Engineer: The target is a response regulator receiver domain-containing protein from Alphaproteobacteria.

Target sequence: MGLEGVRVLLVEDESLIAMSVEDMLYDLGCTLAATAASVDEAMEKVVEGGFDFALLDINLRGREVFPVADLLAERGVPFAFASGYGAAGLPPEFRDRAVVSKPFKMNDLSVALSAALDRKA

Starting minibinder: SLEELIERLERIERVVERMIEMFFQDIRDALEEAIRRGGGEEERREAVERIRELIEMFFRFARFRLEEKLEMIIEDLENL

Here is the predicted structure of the unmutated complex.
Amino acid sequence: MGLEGVRVLLVEDESLIAMSVEDMLYDLGCTLAATAASVDEAMEKVVEGGFDFALLDINLRGREVFPVADLLAERGVPFAFASGYGAAGLPPEFRDRAVVSKPFKMNDLSVALSAALDRKA
Amino acid sequence: SLEELIERLERIERVVERMIEMFFQDIRDALEEAIRRGGGEEERREAVERIRELIEMFFRFARFRLEEKLEMIIEDLENL
């Protein structure tokens, strides 16, 4: 379960939600290594690396976040999804990935993070 | 210790202050976007919709998080 020091990439385009997640990560002992507010920015951050886990907002405005998930899976980087009201279902290839419903509690994030890190493939 | 709880409360206060600042900045941004796009009826309608979203988001996310943090302090105080 060691979540202490886990470096997180957050893909989220709402500043208030991103700040709330940053505060949760702080309380969990994790580090917010990077944020991205768009698919293009997120792709750049994934290429740069420097994180152990990514949380991907399904409700990202503009483009769907799933190309980012494809790249993370290709690179073997753990990730989970966050979804708000009205979120579409996940594509078949990601149906077994963890999803947290917004708004979520610190424990919900902790469980999703642990599940993603325990998943190797 | 009580001193550690006070320090945690002070950090919570700073987080809340930043959340409130961000909330009002997001509202300002929505209004400024409407102005930038010409300020017509469609732009104003879009700004109203965005601001209603921001209000709902604030009550759902920021307040929710604050309550969680304060309950943690209360629980720790009860167990001193």

Analyst: All structures and binding outcomes here are computational estimates, and none has been measured.

Engineer: What happens if the first step makes R11H, M19L, M57L and F64N in the binder?

Analyst: Predicted binding is essentially unchanged, so the start remains the working design. H11 loses the salt bridge to target D23, both leucines lose target L16, and N64 only grazes the target's P103–K105 loop. New packing elsewhere, including binder F23 against target L16, may compensate.

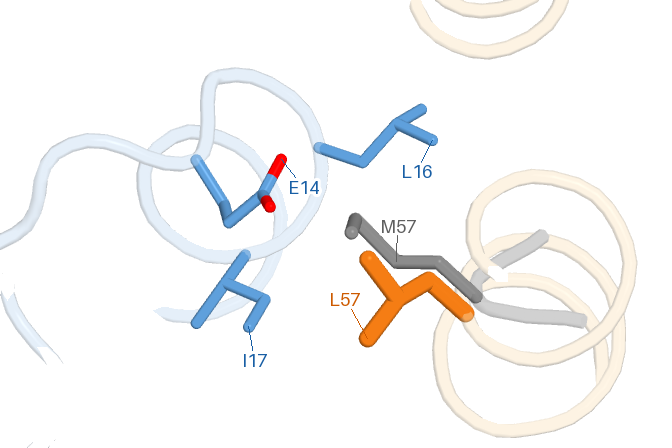
M57L beside target E14, L16 and I17, with the old side chain gray, the new one orange and target residues blue. Each close-up shows one of several predicted models, with close polar atoms joined by dashes; the text goes by what most predictions agree on, which may be fewer bonds.

Engineer: What about R60K, F64V, R65S and K69F, all on helix 2?

Analyst: This is expected to be a far weaker binder. R65 and K69 both form salt bridges with target D23 and D27, which neither serine nor phenylalanine can replace. V64 also reaches less of the target loop, while K60 still meets target P103. The lost charge pairing is a plausible cause, though it is not isolated.

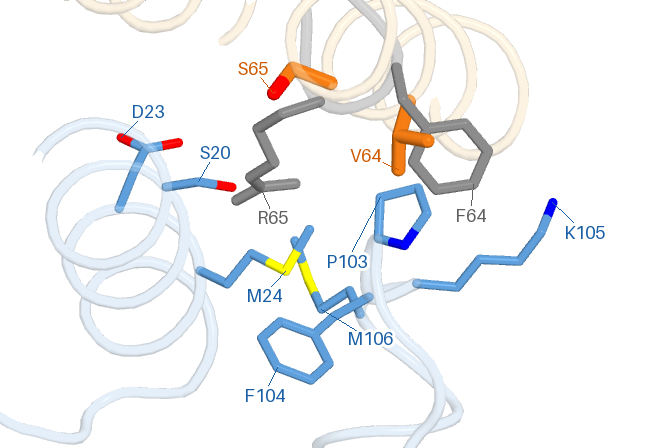
F64V and R65S with target S20, D23, M24 and P103–M106.

Engineer: And R18M, F58H, F64Y and K69M?

Analyst: Predicted binding is sharply reduced. The binder cannot be placed reliably, so its new contacts are unknown. The original residues meet the target at M19, L16, the P103 loop and the acidic D23/D27 pair, respectively, so several patches may be disturbed at once.

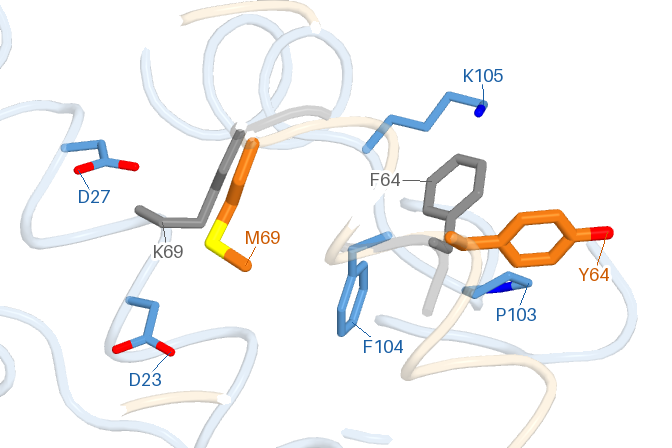
F64Y and K69M with target D23, D27 and P103–K105.

Engineer: What does M57E do alone?

Analyst: It is predicted to weaken binding. This helix 2 methionine lies against target E14, L16 and I17. Glutamate loses L16 and brings a negative charge close to E14, so repulsion and poorer hydrophobic packing probably both contribute.

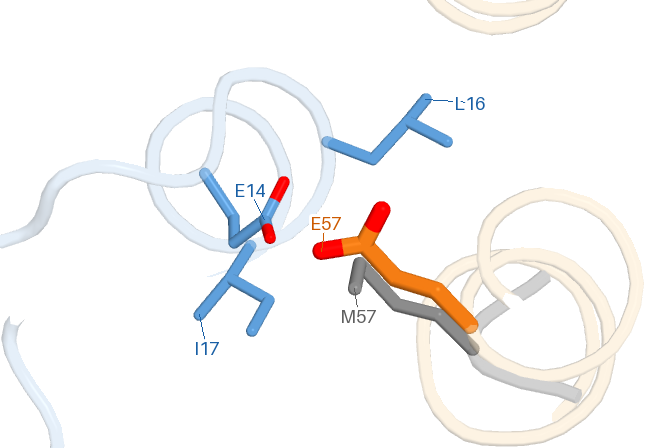
M57E beside target E14, L16 and I17.

Engineer: How do R11K, D26R, M57Q and F64V fare?

Analyst: Predicted binding is reduced. R26 replaces a like-charge approach to target E14 with a salt bridge and hydrogen-bonds to target S15, although it sits near the target's positive R61. Meanwhile K11 has no lasting contact, Q57 only skims its patch, and V64 loses target F104. Those losses appear to outweigh the new pairing.

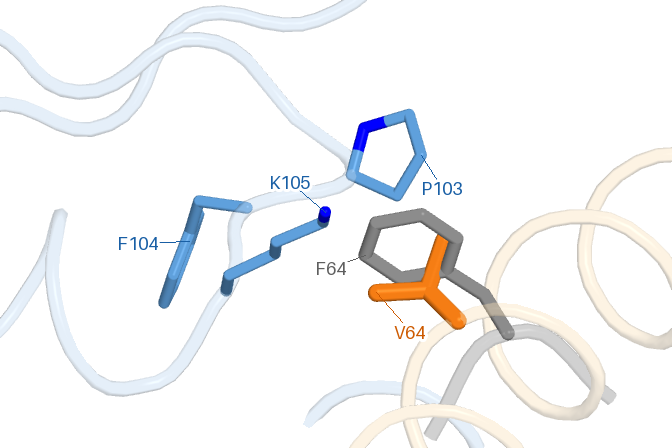
F64V beside target P103, F104 and K105.

Engineer: Suppose the step is R11N, R18V, M22E and R60Y.

Analyst: That is expected to give a weaker binder. N11 gives up target D23 and Y26, while V18 and Y60 keep their predecessors' partners. E22 gains a hydrogen bond to target S15, but places a charge against the target's hydrophobic L16 and M19, where shedding water may be costly.

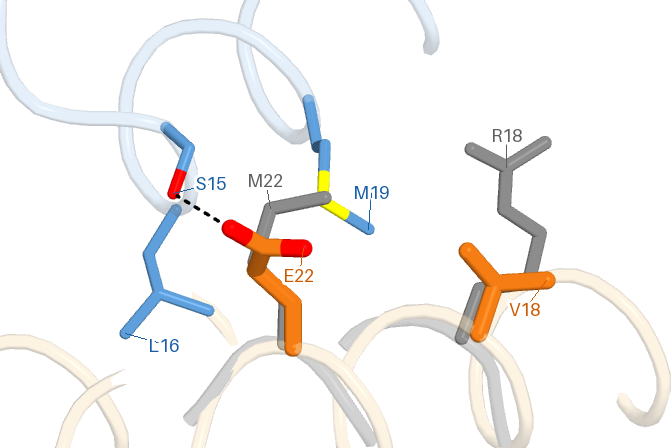
M22E and R18V with target S15, L16 and M19.

Engineer: What about M22I by itself?

Analyst: Predicted binding is improved, and M22I enters the working design. From helix 1, isoleucine keeps methionine's contacts with target S15 and M19 and adds target L16. Binder V15 also picks up target M19. A branched, less flexible hydrophobic side chain seems to fit this surface more snugly.

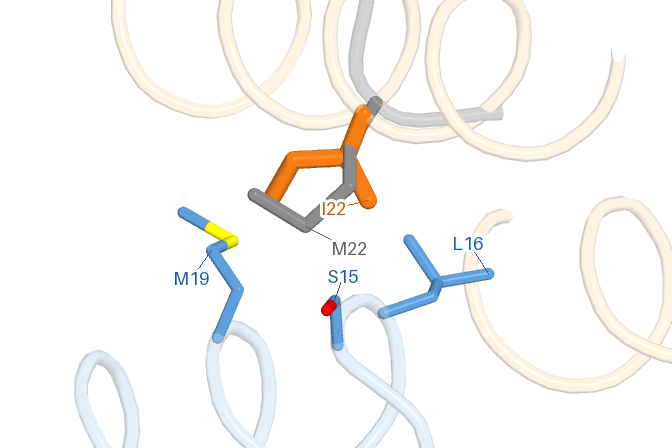
M22I beside target S15, L16 and M19.

Engineer: With I22 in place, what does F58Q do?

Analyst: It is predicted to weaken binding. F58, on helix 2, rests against target L16. Glutamine keeps that contact, reaches target I17 and hydrogen-bonds to target E14. However, binder M57 shifts from target E14 and L16 toward K102 and P103, and binder R11 loses its salt bridge. The phenyl ring may help seat the binder in a way the added polar contact cannot.

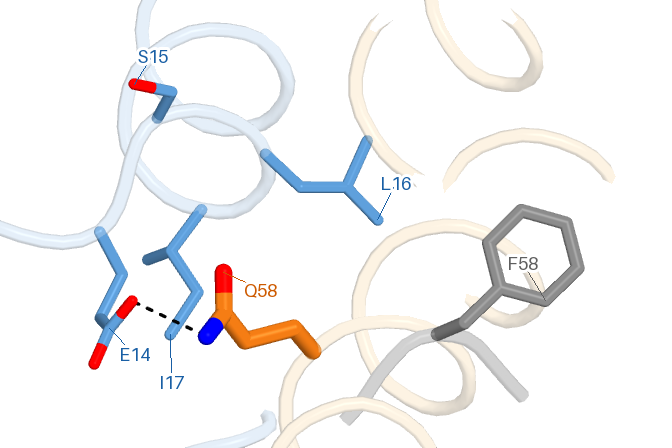
F58Q with target E14, S15, L16 and I17, the old binder overlaid on the new pose.

Engineer: And M57L on its own?

Analyst: Predicted binding stays about level, so M57 is retained. Leucine holds on to target E14 and I17 but loses L16. Glutamate has those same packing partners, which suggests that its penalty comes more from its charge than from losing target L16.

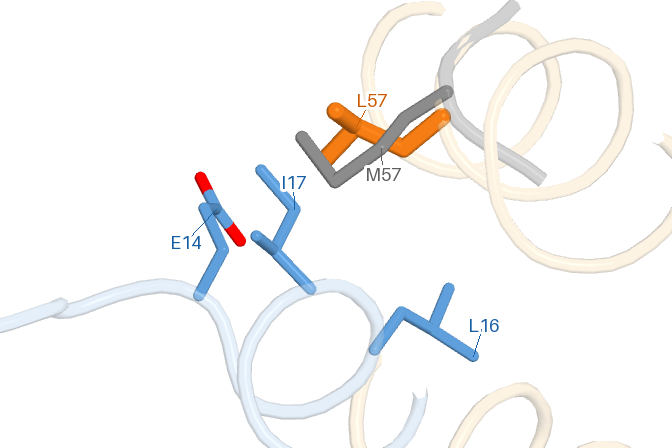
M57L beside target E14, L16 and I17.

Engineer: What comes of R11K, M19V, D26H and F64Y?

Analyst: A much weaker binder is expected, with no dependable bound arrangement to inspect. In the working design, R11 pairs with target D23, binder M19 meets target L16 and M19, and F64 covers the P103 loop. F64Y appears in both sets that cannot be placed, which is suspicious but does not establish it as the cause.

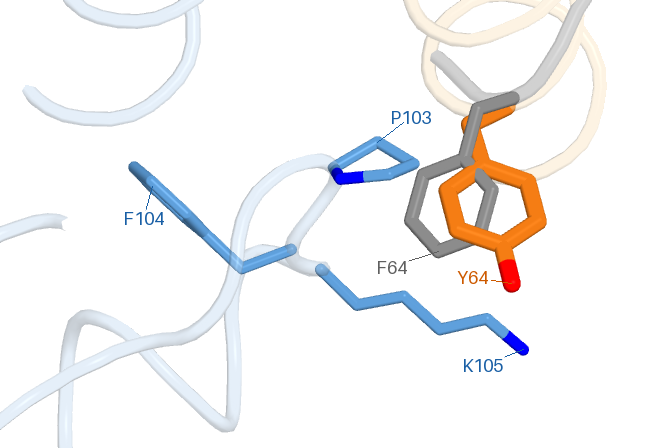
F64Y with target P103, F104 and K105.

Engineer: How about V15K, R18F, I22D and K69H?

Analyst: Together they are predicted to weaken binding greatly. K15 gains a salt bridge to target D23, but binder R11 loses its own, and H69 offers only a hydrogen bond to D23 in place of lysine's bridges to the acidic pair. F18 hardly reaches target M19, and D22 hydrogen-bonds to target S15 while losing L16. Both charge pairing and hydrophobic cover seem to suffer.

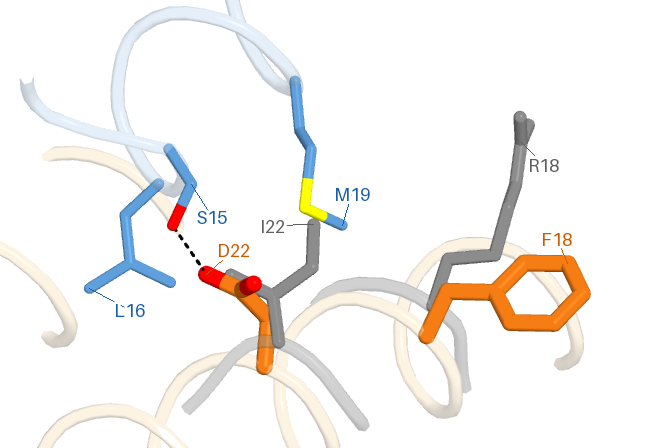
I22D and R18F with target S15, L16 and M19.

Engineer: What if the only change is I22Y?

Analyst: Predicted binding is reduced. Tyrosine still lies against target S15 and M19, but misses L16, the contact isoleucine adds. Shape appears to matter more than bulk here.

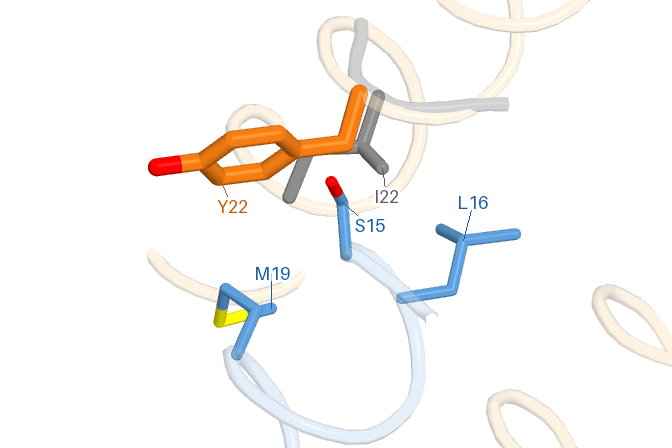
I22Y beside target S15, L16 and M19.

Engineer: What do R11H, M19L, F61L and L70F do together?

Analyst: They are predicted to strengthen binding, and all four join I22 in the working design. On helix 2, L61 keeps target I17 and trades K102 and P103 for L16 and S20 on the target helix. Binder F23 gains target L16, and binder R65 gains target S20. Against that, H11 keeps target Y26 but loses the salt bridge, L19 loses target L16, and binder F64 loses target F104. Position 70 has no persistent target contact before or after. Closer seating on the target helix could explain the gain, but no single change can take the credit.

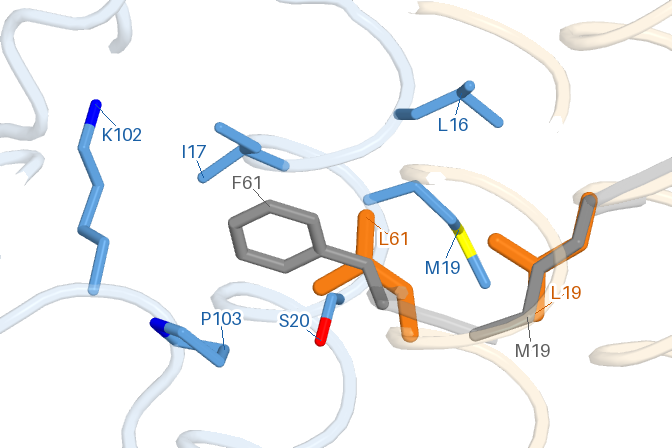
F61L and M19L with target L16, I17, M19, S20, K102 and P103.

Engineer: From that design, what does R60E do?

Analyst: Predicted binding is effectively unchanged, and R60 stays. Either side chain rests against target P103 without forming a salt bridge, which may be why reversing the charge matters so little.

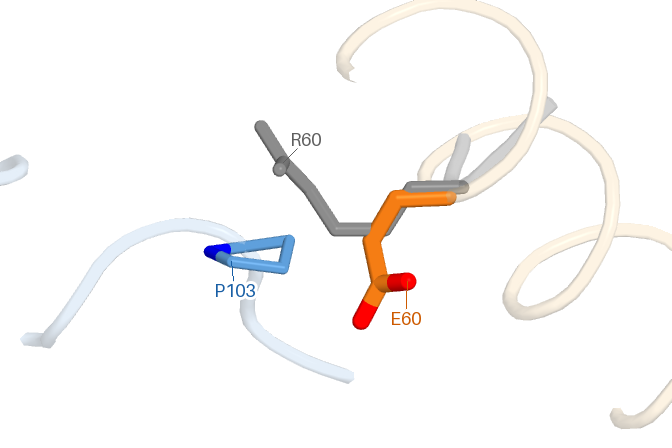
R60E beside target P103.

Engineer: And I22N?

Analyst: The result is expected to be a weaker binder. Asparagine only brushes target S15, L16 and M19, where isoleucine packs, and binder F58 loses target L16 too. A new hydrogen bond from binder D26 to target S15 apparently cannot make up for the lost nonpolar contact.

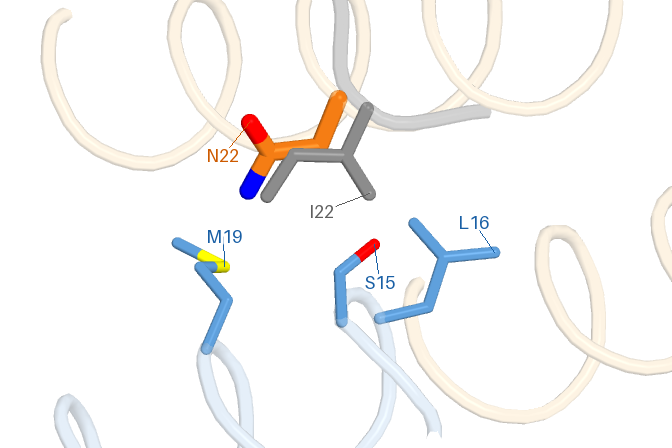
I22N beside target S15, L16 and M19.

Engineer: What about H11I, V15M, L19A and D26Q, along helix 1?

Analyst: Predicted binding drops. M15 keeps valine's partners, but I11 scarcely meets target Y26, and the small A19 makes only glancing contact with target L16 and M19. Q26 removes a negative charge near target E14, while binder R65 loses packing against target S20 and D23. Thinner packing overall is the likely cost.

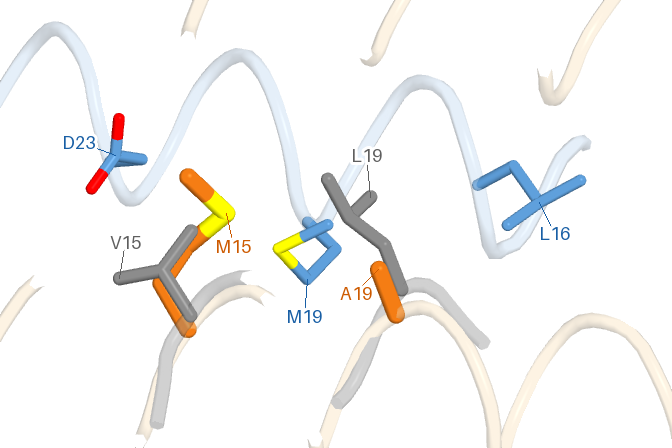
V15M and L19A with target L16, M19 and D23.

Engineer: How does a step with D26L, M57L, F64R and M72R turn out?

Analyst: It is predicted to weaken binding. L26 gains packing against target S15 and L16, and L57 keeps methionine's partners. R64 swaps packing on target P103 for a hydrogen bond to its backbone, R72 makes no stable contact, and binder E68 stops packing against target M106. The trouble may therefore lie around the target loop.

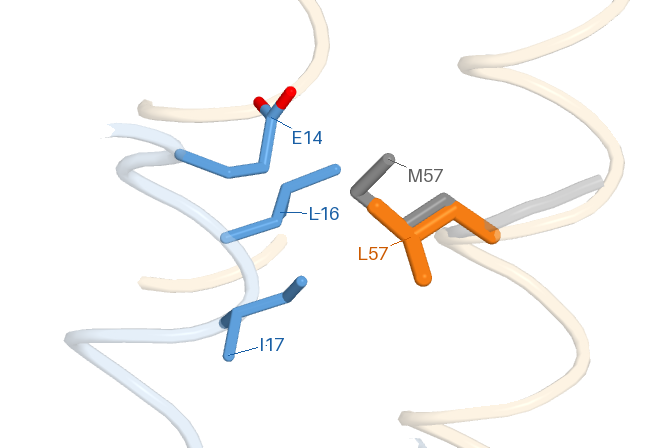
M57L with target E14, L16 and I17.

Engineer: What does M57L do alone in this working design?

Analyst: Again predicted binding is about the same, and methionine stays. Here leucine keeps target E14, L16 and I17. That points to the other changes, alone or in combination, as the source of the previous step's loss.

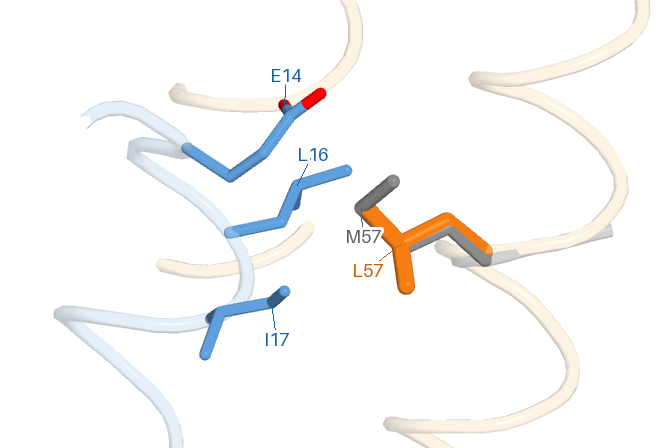
M57L beside target E14, L16 and I17.

Engineer: And R50V, F58I, L61I and F64W?

Analyst: Predicted binding is greatly reduced. V50 loses the salt bridge to target E14. I58 and I61 both touch target L16, but I61 lets go of target I17 and S20. W64 reaches target S20 and M24 and hydrogen-bonds to the backbone of target F104, while leaving K105. Its wider reach may fail to offset the losses, or its bulk may itself disturb the fit.

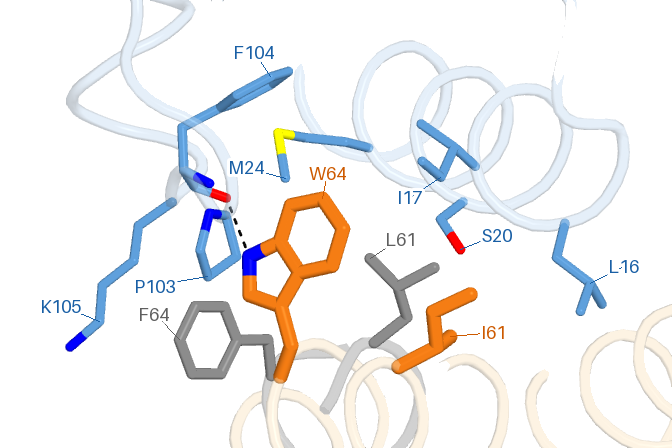
F64W and L61I with target L16, I17, S20, M24 and P103–K105.

Engineer: Which design comes out best overall?

Analyst: The one carrying M22I plus R11H, M19L, F61L and L70F. It is expected to be a far stronger binder than the start, and its interface is modelled with confidence.

Final sequence: SLEELIERLEHIERVVERLIEIFFQDIRDALEEAIRRGGGEEERREAVERIRELIEMFFRLARFRLEEKFEMIIEDLENL

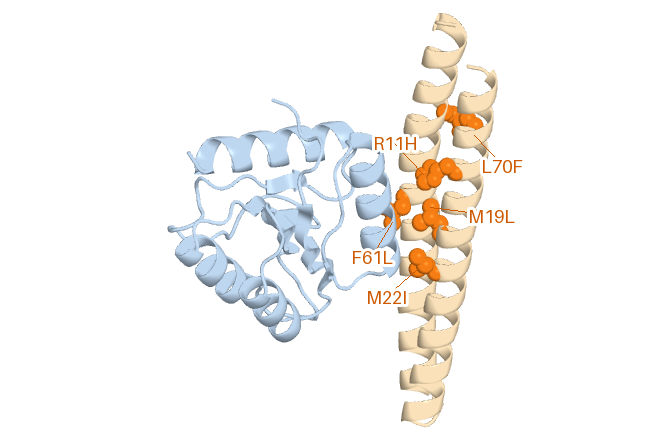
The whole final complex, with the target pale blue, the binder pale orange and side chains that differ from the start as orange spheres.

Engineer: So what does this target want from a binder?

Analyst: The predictions favor a close hydrophobic fit over target L16, I17 and M19. The clearest evidence is at binder position 22, where isoleucine outperforms methionine, tyrosine and asparagine. Position 57 accepts methionine or leucine, and position 58 prefers phenylalanine to glutamine. Binder L19 and L61 also cover this patch, though their benefit is seen only within a group of changes.

Around it, the favored design pairs binder R65 and K69 with target D23 and D27, and binder R50 with target E14. Binder F64 lies on the target's P103 loop, and binder E68 hydrogen-bonds to the backbone of target M106. These roles are less certain because none is tested alone. Binder position 60 tolerates either charge, and a salt bridge from position 11 appears dispensable.

The predictions argue against an acid at binder position 57, polar replacements at 22 or 58, and combinations that strip the positive charges facing the target's acids. They also suggest that a new hydrogen bond or salt bridge is a poor trade when it comes at the expense of the central hydrophobic fit.